Interviewer: One arginine stands out at this site, held on a strand by three consecutive aspartates of the starting nanobody. It belongs to our target, a phage protein from Enterobacteriaceae.

The target sequence is: MTHTVTRLLPEAFERLAAIKAKYPDMKHTALVGELLKESVSLTPFDNVKGVAEGSKAIRITTGQLELLKAQSAVAGCSMIQVLSAKVHQLADKLEV

The starting nanobody is: EVQLVESGGGLVQPGGSLTLSCAASGFTGDYIVLAWYRQAPGKKRELVAGITRGGLEVYMDSVKGRFTISRDNAKNSVYLQMNSLRAEDTAVYYCARITSDDDDDGFKLHWGQGTLVTVSS

Predicted structure:
Amino acid sequence: MTHTVTRLLPEAFERLAAIKAKYPDMKHTALVGELLKESVSLTPFDNVKGVAEGSKAIRITTGQLELLKAQSAVAGCSMIQVLSAKVHQLADKLEV
Amino acid sequence: EVQLVESGGGLVQPGGSLTLSCAASGFTGDYIVLAWYRQAPGKKRELVAGITRGGLEVYMDSVKGRFTISRDNAKNSVYLQMNSLRAEDTAVYYCARITSDDDDDGFKLHWGQGTLVTVSS
Repeated sequence: MTHTVTRLLPEAFERLAAIKAKYPDMKHTALVGELLKESVSLTPFDNVKGVAEGSKAIRITTGQLELLKAQSAVAGCSMIQVLSAKVHQLADKLEV
Repeated sequence: EVQLVESGGGLVQPGGSLTLSCAASGFTGDYIVLAWYRQAPGKKRELVAGITRGGLEVYMDSVKGRFTISRDNAKNSVYLQMNSLRAEDTAVYYCARITSDDDDDGFKLHWGQGTLVTVSS
């Protein structure tokens, strides 16, 4: 399995870390898999221009990145905006 | 390599209070989450409270309003104030520090040895 890097907005990274603390035995790739299952309502008005200041790198498999790219294209929003929104939605669902 | 040492556990009456402390020593680096977990006999270790570097606090439902996590970053320390203690709070309490990692998980957890809290009349 090949890994690469994607990025999260700072507040989303904080919430992902809180999810990991709540479920410490969940493997990282499984956690990212759960994120990619979240459906978010975004429009191009929600998009983040350029690389957001303070963004944080996280590991992602190349297969998961290709899925995120497709989701980003459908939403008309950058990958960082799409993935960050999914983190917030999952965190809300898990009450983190 | 970071070392985590818990203190403050002991025997306390129901309704009582305890403060747990955890000091980190060695190369501590930046952390992402500081947390307290507990494990009662026959149960899985569970998150009690956590605080992220950015100040986001999380609590398990059964301790909300009774327990408070706090930290002193200058002292590399994290604390758990436990008030209104109940028999079901009896457990070994573990300090944990979550950092970034070089391996596939993206996060690495560092555990203390634990401190026993017994709530008994």

How do they meet?

Designer: The structures, and every effect on binding, come from computational prediction rather than measurement. With each chain numbered sequentially, that arginine is target Arg59, met by the binder's CDR3 loop. All three CDR loops and the framework also gather around the target helix bearing Phe13, Glu14, Ala17 and Ala21. Each design is compared with the best so far, the template.

Interviewer: Take R53L with I98V. Binder Arg53 in CDR2 grazes target Glu14, while Ile98 in CDR3 rests against target Ala21. What happens?

Designer: The predicted effect is neutral, so the template stays. Binder Leu53 remains peripheral, and the shorter Val98 only brushes target Ala17 and Ala21. Some packing elsewhere goes too, apparently at little cost.

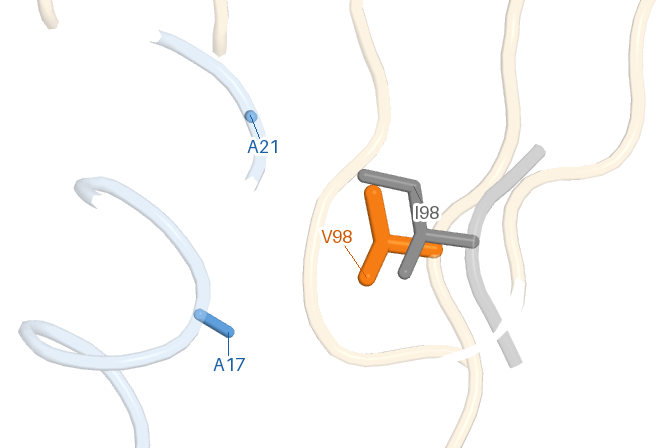
I98V beside target Ala17 and Ala21, with the old side chain gray, the new one orange and target residues blue. In every panel, a dashed line is a polar contact in that particular model; only those that persist from model to model count as bonds in the text.

Interviewer: Gly54 in CDR2 hydrogen-bonds to target Glu14 through its backbone. What about G54D?

Designer: Its predicted effect is strongly negative, and no reliable binding arrangement emerges. Placing a carboxylate beside that glutamate probably causes repulsion.

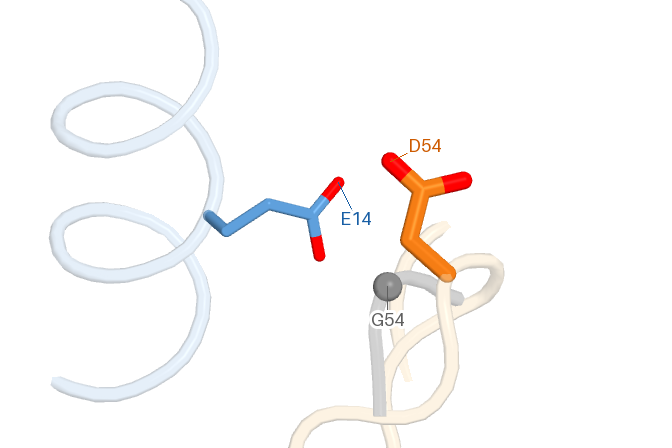
G54D shown with target Glu14.

Interviewer: Val33 in CDR1 lies against target Ala17, and Leu56 in CDR2 against target Arg15. How do V33W and L56F fare together?

Designer: They have a large negative predicted effect. The binder's placement becomes uncertain. Aromatic bulk may crowd the helix, though neither edit can be blamed alone.

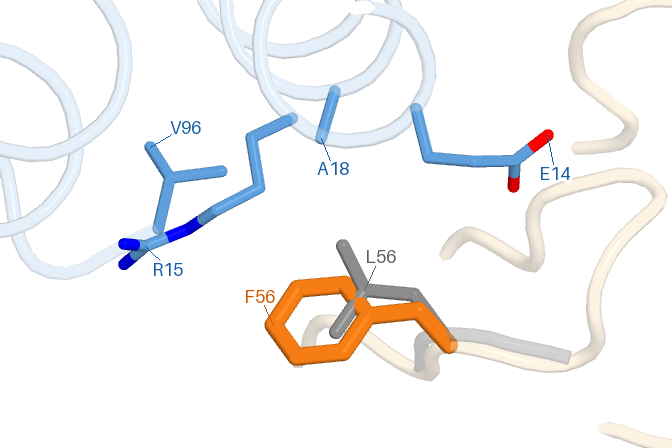
L56F laid onto the template's pose, near target Glu14, Arg15, Ala18 and Val96.

Interviewer: What does R53S do, given binder Arg53's faint contact with target Glu14?

Designer: Essentially no change is predicted. Serine also skims that glutamate, suggesting the long side chain contributes little. Binder Leu56 gains packing with target Glu14, while binder Phe107 loses it with target Phe13.

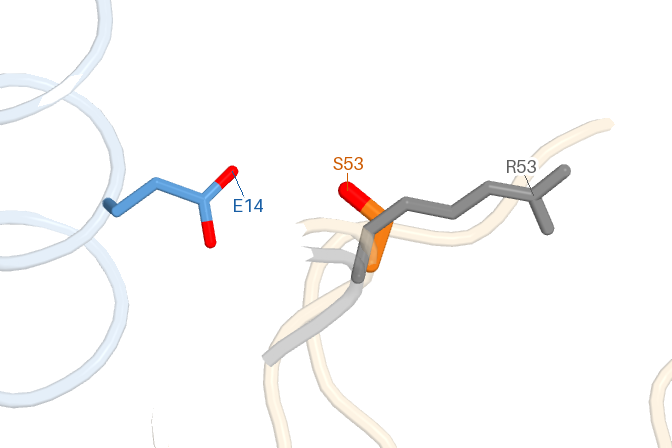
R53S next to target Glu14.

Interviewer: And R53Q, replacing the same arginine at the edge of target Glu14?

Designer: That is neutral in the prediction. Glutamine makes equally little contact, so this position seems indifferent to losing its charge. The starting design remains the template.

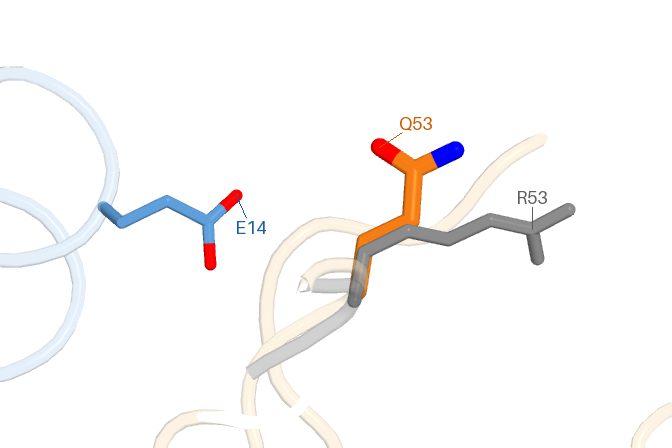
R53Q alongside target Glu14.

Interviewer: Ser100 in CDR3 has no consistent target contact. What follows from S100D?

Designer: The predicted effect is positive, and this becomes the template. The aspartate only grazes target Ala57. Binder Leu56 gains packing with target Glu14, while CDR3 loses a backbone hydrogen bond to target His28 and packing with target Ala17. These contacts don't explain the gain.

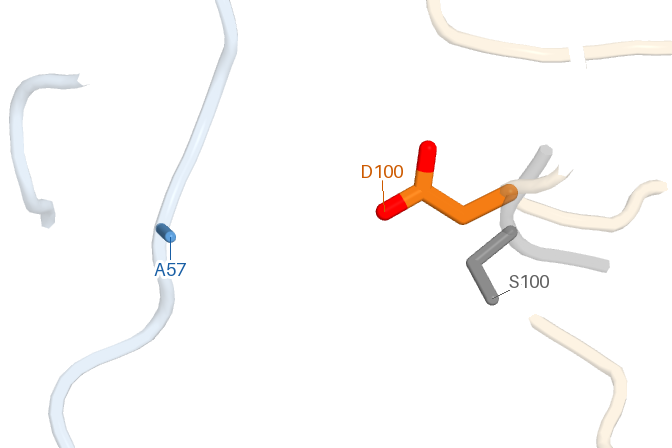
S100D near target Ala57.

Interviewer: Consider G54S with L109Y. Binder Gly54 has its backbone bond to target Glu14, and Leu109 in CDR3 sits against target Pro24.

Designer: For this pair the predicted effect is strongly negative. There is no dependable model of the complex to inspect. The larger tyrosine might fit poorly by the proline, but the edits' contributions can't be separated.

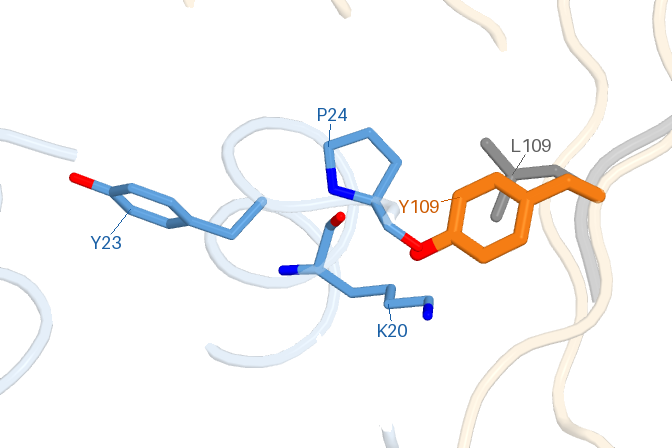
L109Y laid onto the template's pose, with target Lys20, Tyr23 and Pro24.

Interviewer: Asp105 in CDR3 now just brushes target Lys27, His28 and Arg59. What about D105F?

Designer: It has a positive predicted effect and joins S100D in the template. The phenylalanine packs against target Val5, Ala57, Ile58 and Arg59, and its backbone hydrogen-bonds to that arginine's backbone. Packing shifts along the helix too. The ring probably covers nonpolar strand surface that a short, charged aspartate suits poorly.

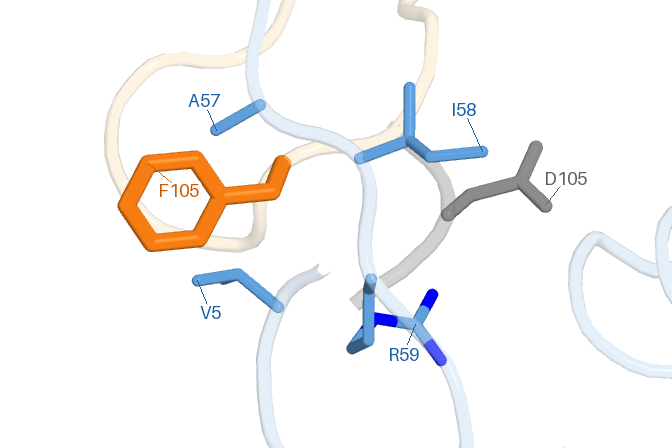
D105F with target Val5, Ala57, Ile58 and Arg59, the old binder laid onto the new pose.

Interviewer: In this template, binder Asp100 touches target Phe13 and forms a salt bridge with target Lys56. How does D100T compare?

Designer: The predicted effect is neutral, and aspartate stays. Threonine loses the bridge and hardly reaches the phenylalanine, so that charge pair appears dispensable here.

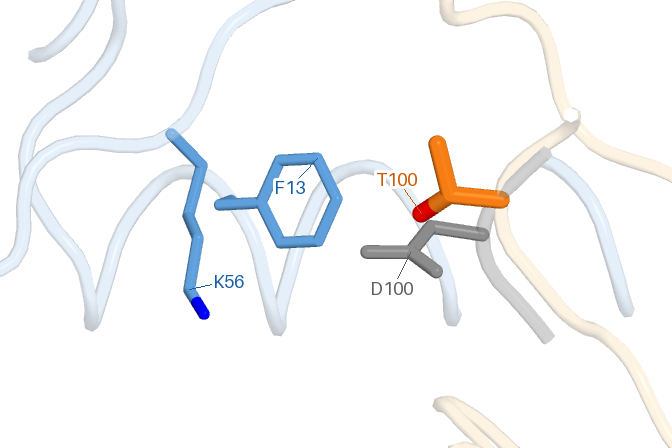
D100T with target Phe13 and Lys56.

Interviewer: Phe107 in CDR3 nestles among target Phe13, Leu16, Ala17 and Lys20. What does F107Y bring?

Designer: No appreciable predicted effect, so it isn't kept. Tyrosine preserves the packing and adds hydrogen bonds to the backbone of target Phe13 and Ala17. Those may merely repay the cost of taking its hydroxyl out of water.

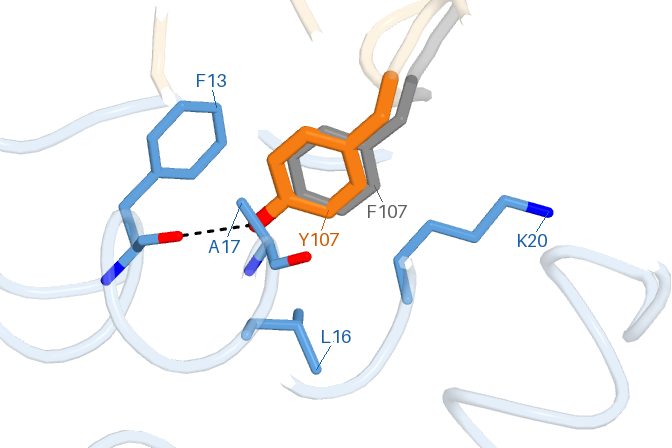
F107Y among target Phe13, Leu16, Ala17 and Lys20.

Interviewer: Binder Leu109 now leans on target Lys20 and Pro24. What happens with L109D?

Designer: A large negative effect is predicted. Aspartate makes no lasting target contact, despite the nearby lysine. The proline ring and the lysine's hydrocarbon stem probably call for a nonpolar partner.

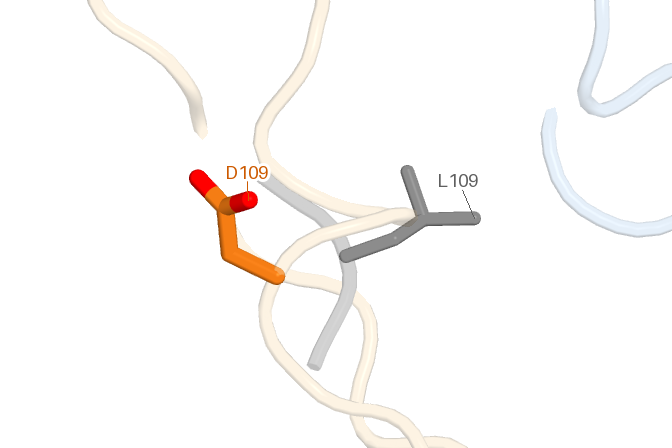
L109D with the old binder laid onto the new pose and no target residue close enough to draw.

Interviewer: How about V58K with F105M? Val58 in CDR2 contacts target Val96, and binder Phe105 covers the strand patch around target Ile58.

Designer: Together their predicted effect is strongly negative. Binder Lys58 still meets target Val96, but Met105 loses the patch and the backbone bond, only grazing target His28. That loss is a plausible cause, though the lysine may contribute.

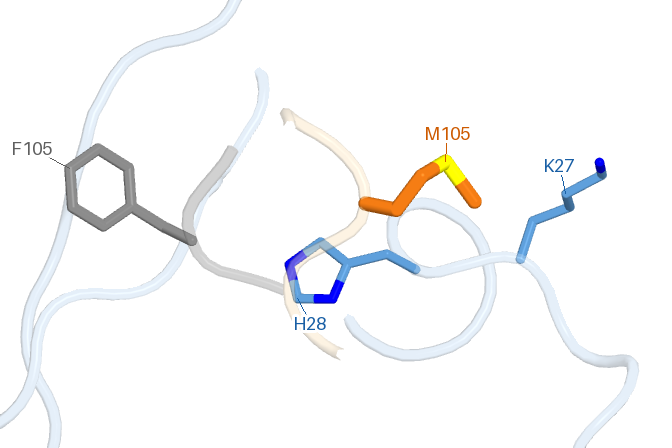
F105M near target Lys27 and His28, the old binder laid onto the new pose.

Interviewer: Ile32 in CDR1 touches target Phe13, Glu14 and Ala17. What does I32H do?

Designer: The predicted effect is negative. Histidine retains only the packing with target Phe13. A flat, polar ring seems to fit this helix face less well than branched isoleucine.

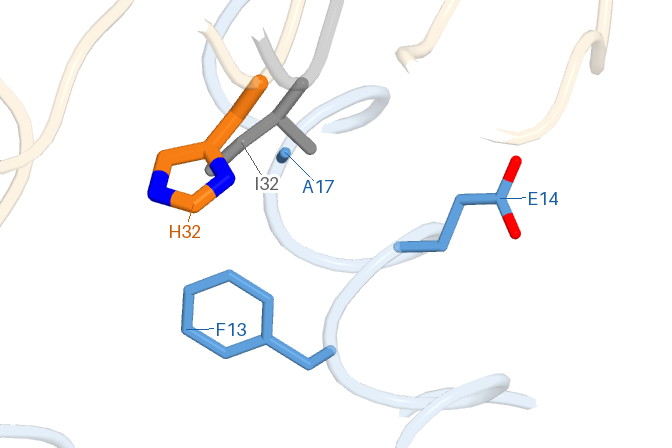
I32H beside target Phe13, Glu14 and Ala17.

Interviewer: And I98L, where binder Ile98 meets target Ala21?

Designer: This comes out neutral in the prediction, leaving the template unchanged. Leucine reaches target Ala17, Lys20 and Ala21, but binder Leu109 loses its packing with that lysine. The changes may cancel.

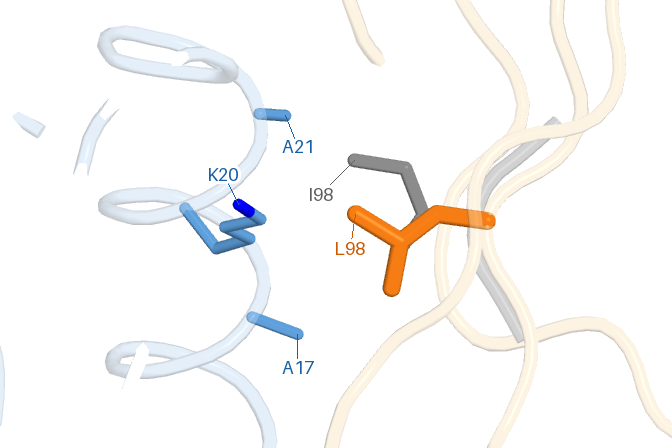
I98L with target Ala17, Lys20 and Ala21.

Interviewer: Binder Phe105 lies across target Val5, Ala57, Ile58 and Arg59. What comes of F105E?

Designer: A negative predicted effect. Glutamate leaves that patch for a salt bridge with target Lys27, and binder Asp104 loses its backbone bond to target Arg59. The new charge pair apparently can't replace the ring's packing and the backbone bonds.

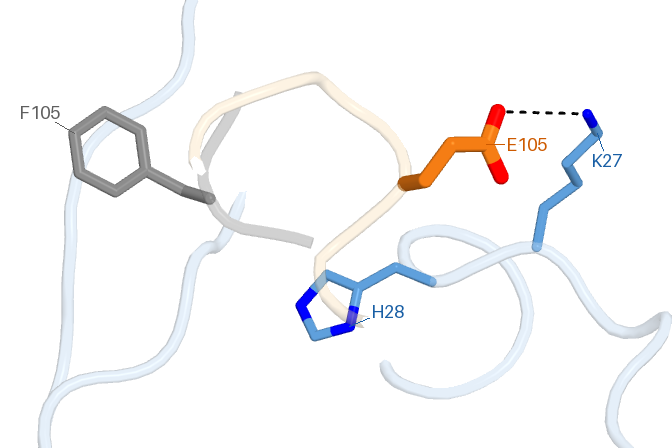
F105E with target Lys27 and His28, the old binder laid onto the new pose.

Interviewer: Take D104R with F105Q. Asp104 in CDR3 has a salt bridge and backbone bond to target Arg59, beside binder Phe105 on the strand patch.

Designer: The pair's predicted effect is negative. Binder Gln105 keeps the ring's contacts, while Arg104 keeps the backbone bond but loses the bridge. Repulsion between arginines, a polar amide on nonpolar surface, or both could be responsible.

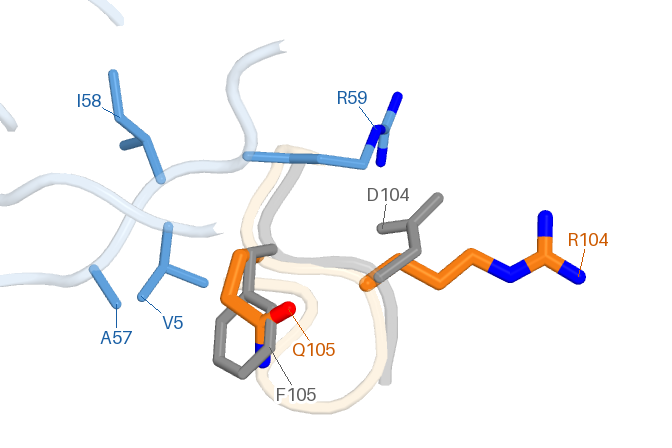
F105Q and D104R with target Val5, Ala57, Ile58 and Arg59.

Interviewer: What about I98H with L109F? Binder Ile98 rests on target Ala21, and binder Leu109 on target Lys20 and Pro24.

Designer: Here the predicted effect is strongly negative. The binder shifts, with His98 against target Lys20 and Phe109 retaining only target Pro24. Binder Phe105 also loses target Val5 and Ala57. One or both new rings may disturb how CDR3 sits.

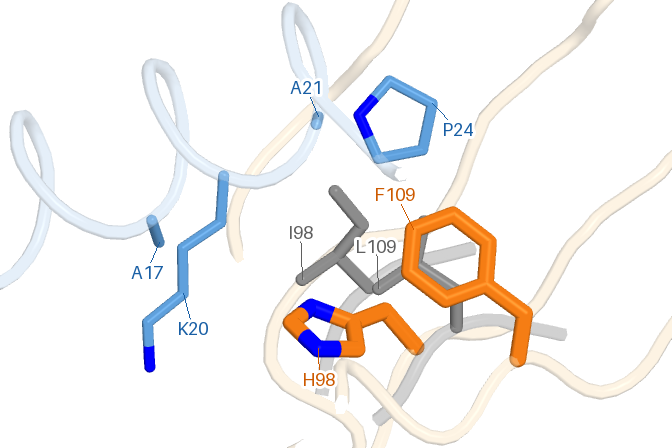
L109F and I98H near target Ala17, Lys20, Ala21 and Pro24.

Interviewer: Binder Leu56 now skims target Arg15 and Val96, and Gly106 in CDR3 skims target His28. How does L56R with G106T fare?

Designer: The predicted effect is positive, and both edits enter the template. Binder Thr106 packs against target His28 and Arg59, and binder Arg56 against target Arg15 despite their like charges. Binder Asp104 loses its bridge and backbone bond to target Arg59. Added packing may outweigh those costs, but neither edit can be credited alone.

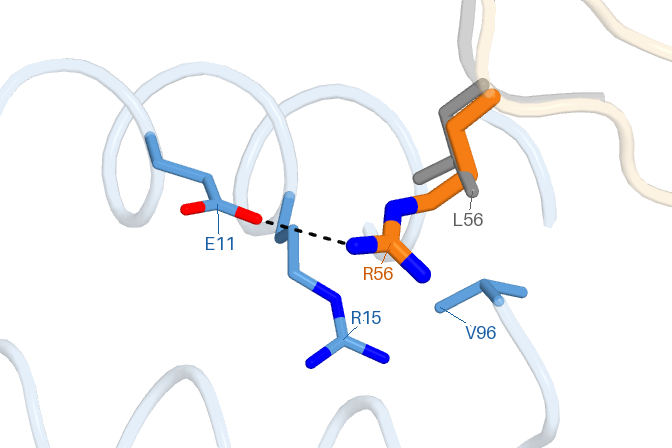
L56R beside target Glu11, Arg15 and Val96.

Interviewer: What does G54R do, where binder Gly54's backbone bonds to target Glu14?

Designer: Its predicted effect is neutral, so glycine stays. Arginine keeps the bond and adds packing and a salt bridge with that glutamate. A large side chain evidently fits, which points to charge as the likelier problem with aspartate.

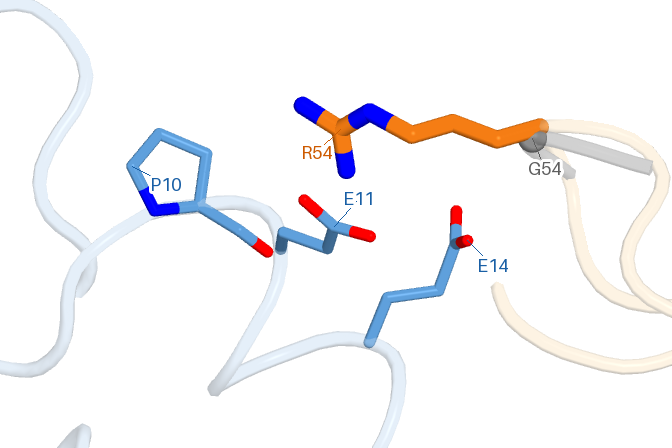
G54R with target Pro10, Glu11 and Glu14.

Interviewer: Which design is best overall?

Designer: The one carrying S100D, D105F, L56R and G106T. Relative to the start, the predicted effect is strongly positive, and the interface is modelled with confidence.

Its sequence is: EVQLVESGGGLVQPGGSLTLSCAASGFTGDYIVLAWYRQAPGKKRELVAGITRGGREVYMDSVKGRFTISRDNAKNSVYLQMNSLRAEDTAVYYCARITDDDDDFTFKLHWGQGTLVTVSS

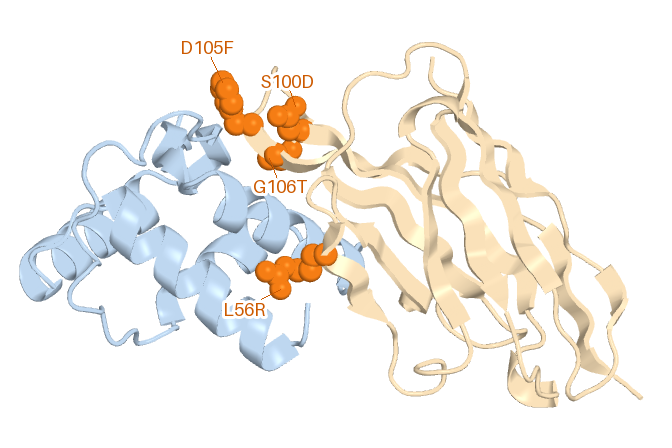
The whole final complex, with the target pale blue, the binder pale orange and side chains differing from the start as orange spheres.

Interviewer: So what does this target want from a binder?

Designer: The predictions favor nonpolar coverage of both helix and strands. On the binder, that means phenylalanine at 105 for the strand patch, with a backbone bond to target Arg59. Along the helix it means isoleucine at 32, an aliphatic side chain at 98, phenylalanine or tyrosine at 107, and leucine at 109. Binder Tyr37, Thr52 and Gly54 supply hydrogen bonds around that core.

Binder Arg56 and Thr106 are favored as a pair, aspartate or threonine serves at 100, and 53 is permissive. The predictions disfavor aspartate at 54 or 109, either acid at 105, and histidine at 32, as well as the paired ring substitutions at 33 and 56 or at 98 and 109. Extra hydrogen bonds and salt bridges bring no reliable predicted gain, least of all when they replace nonpolar packing.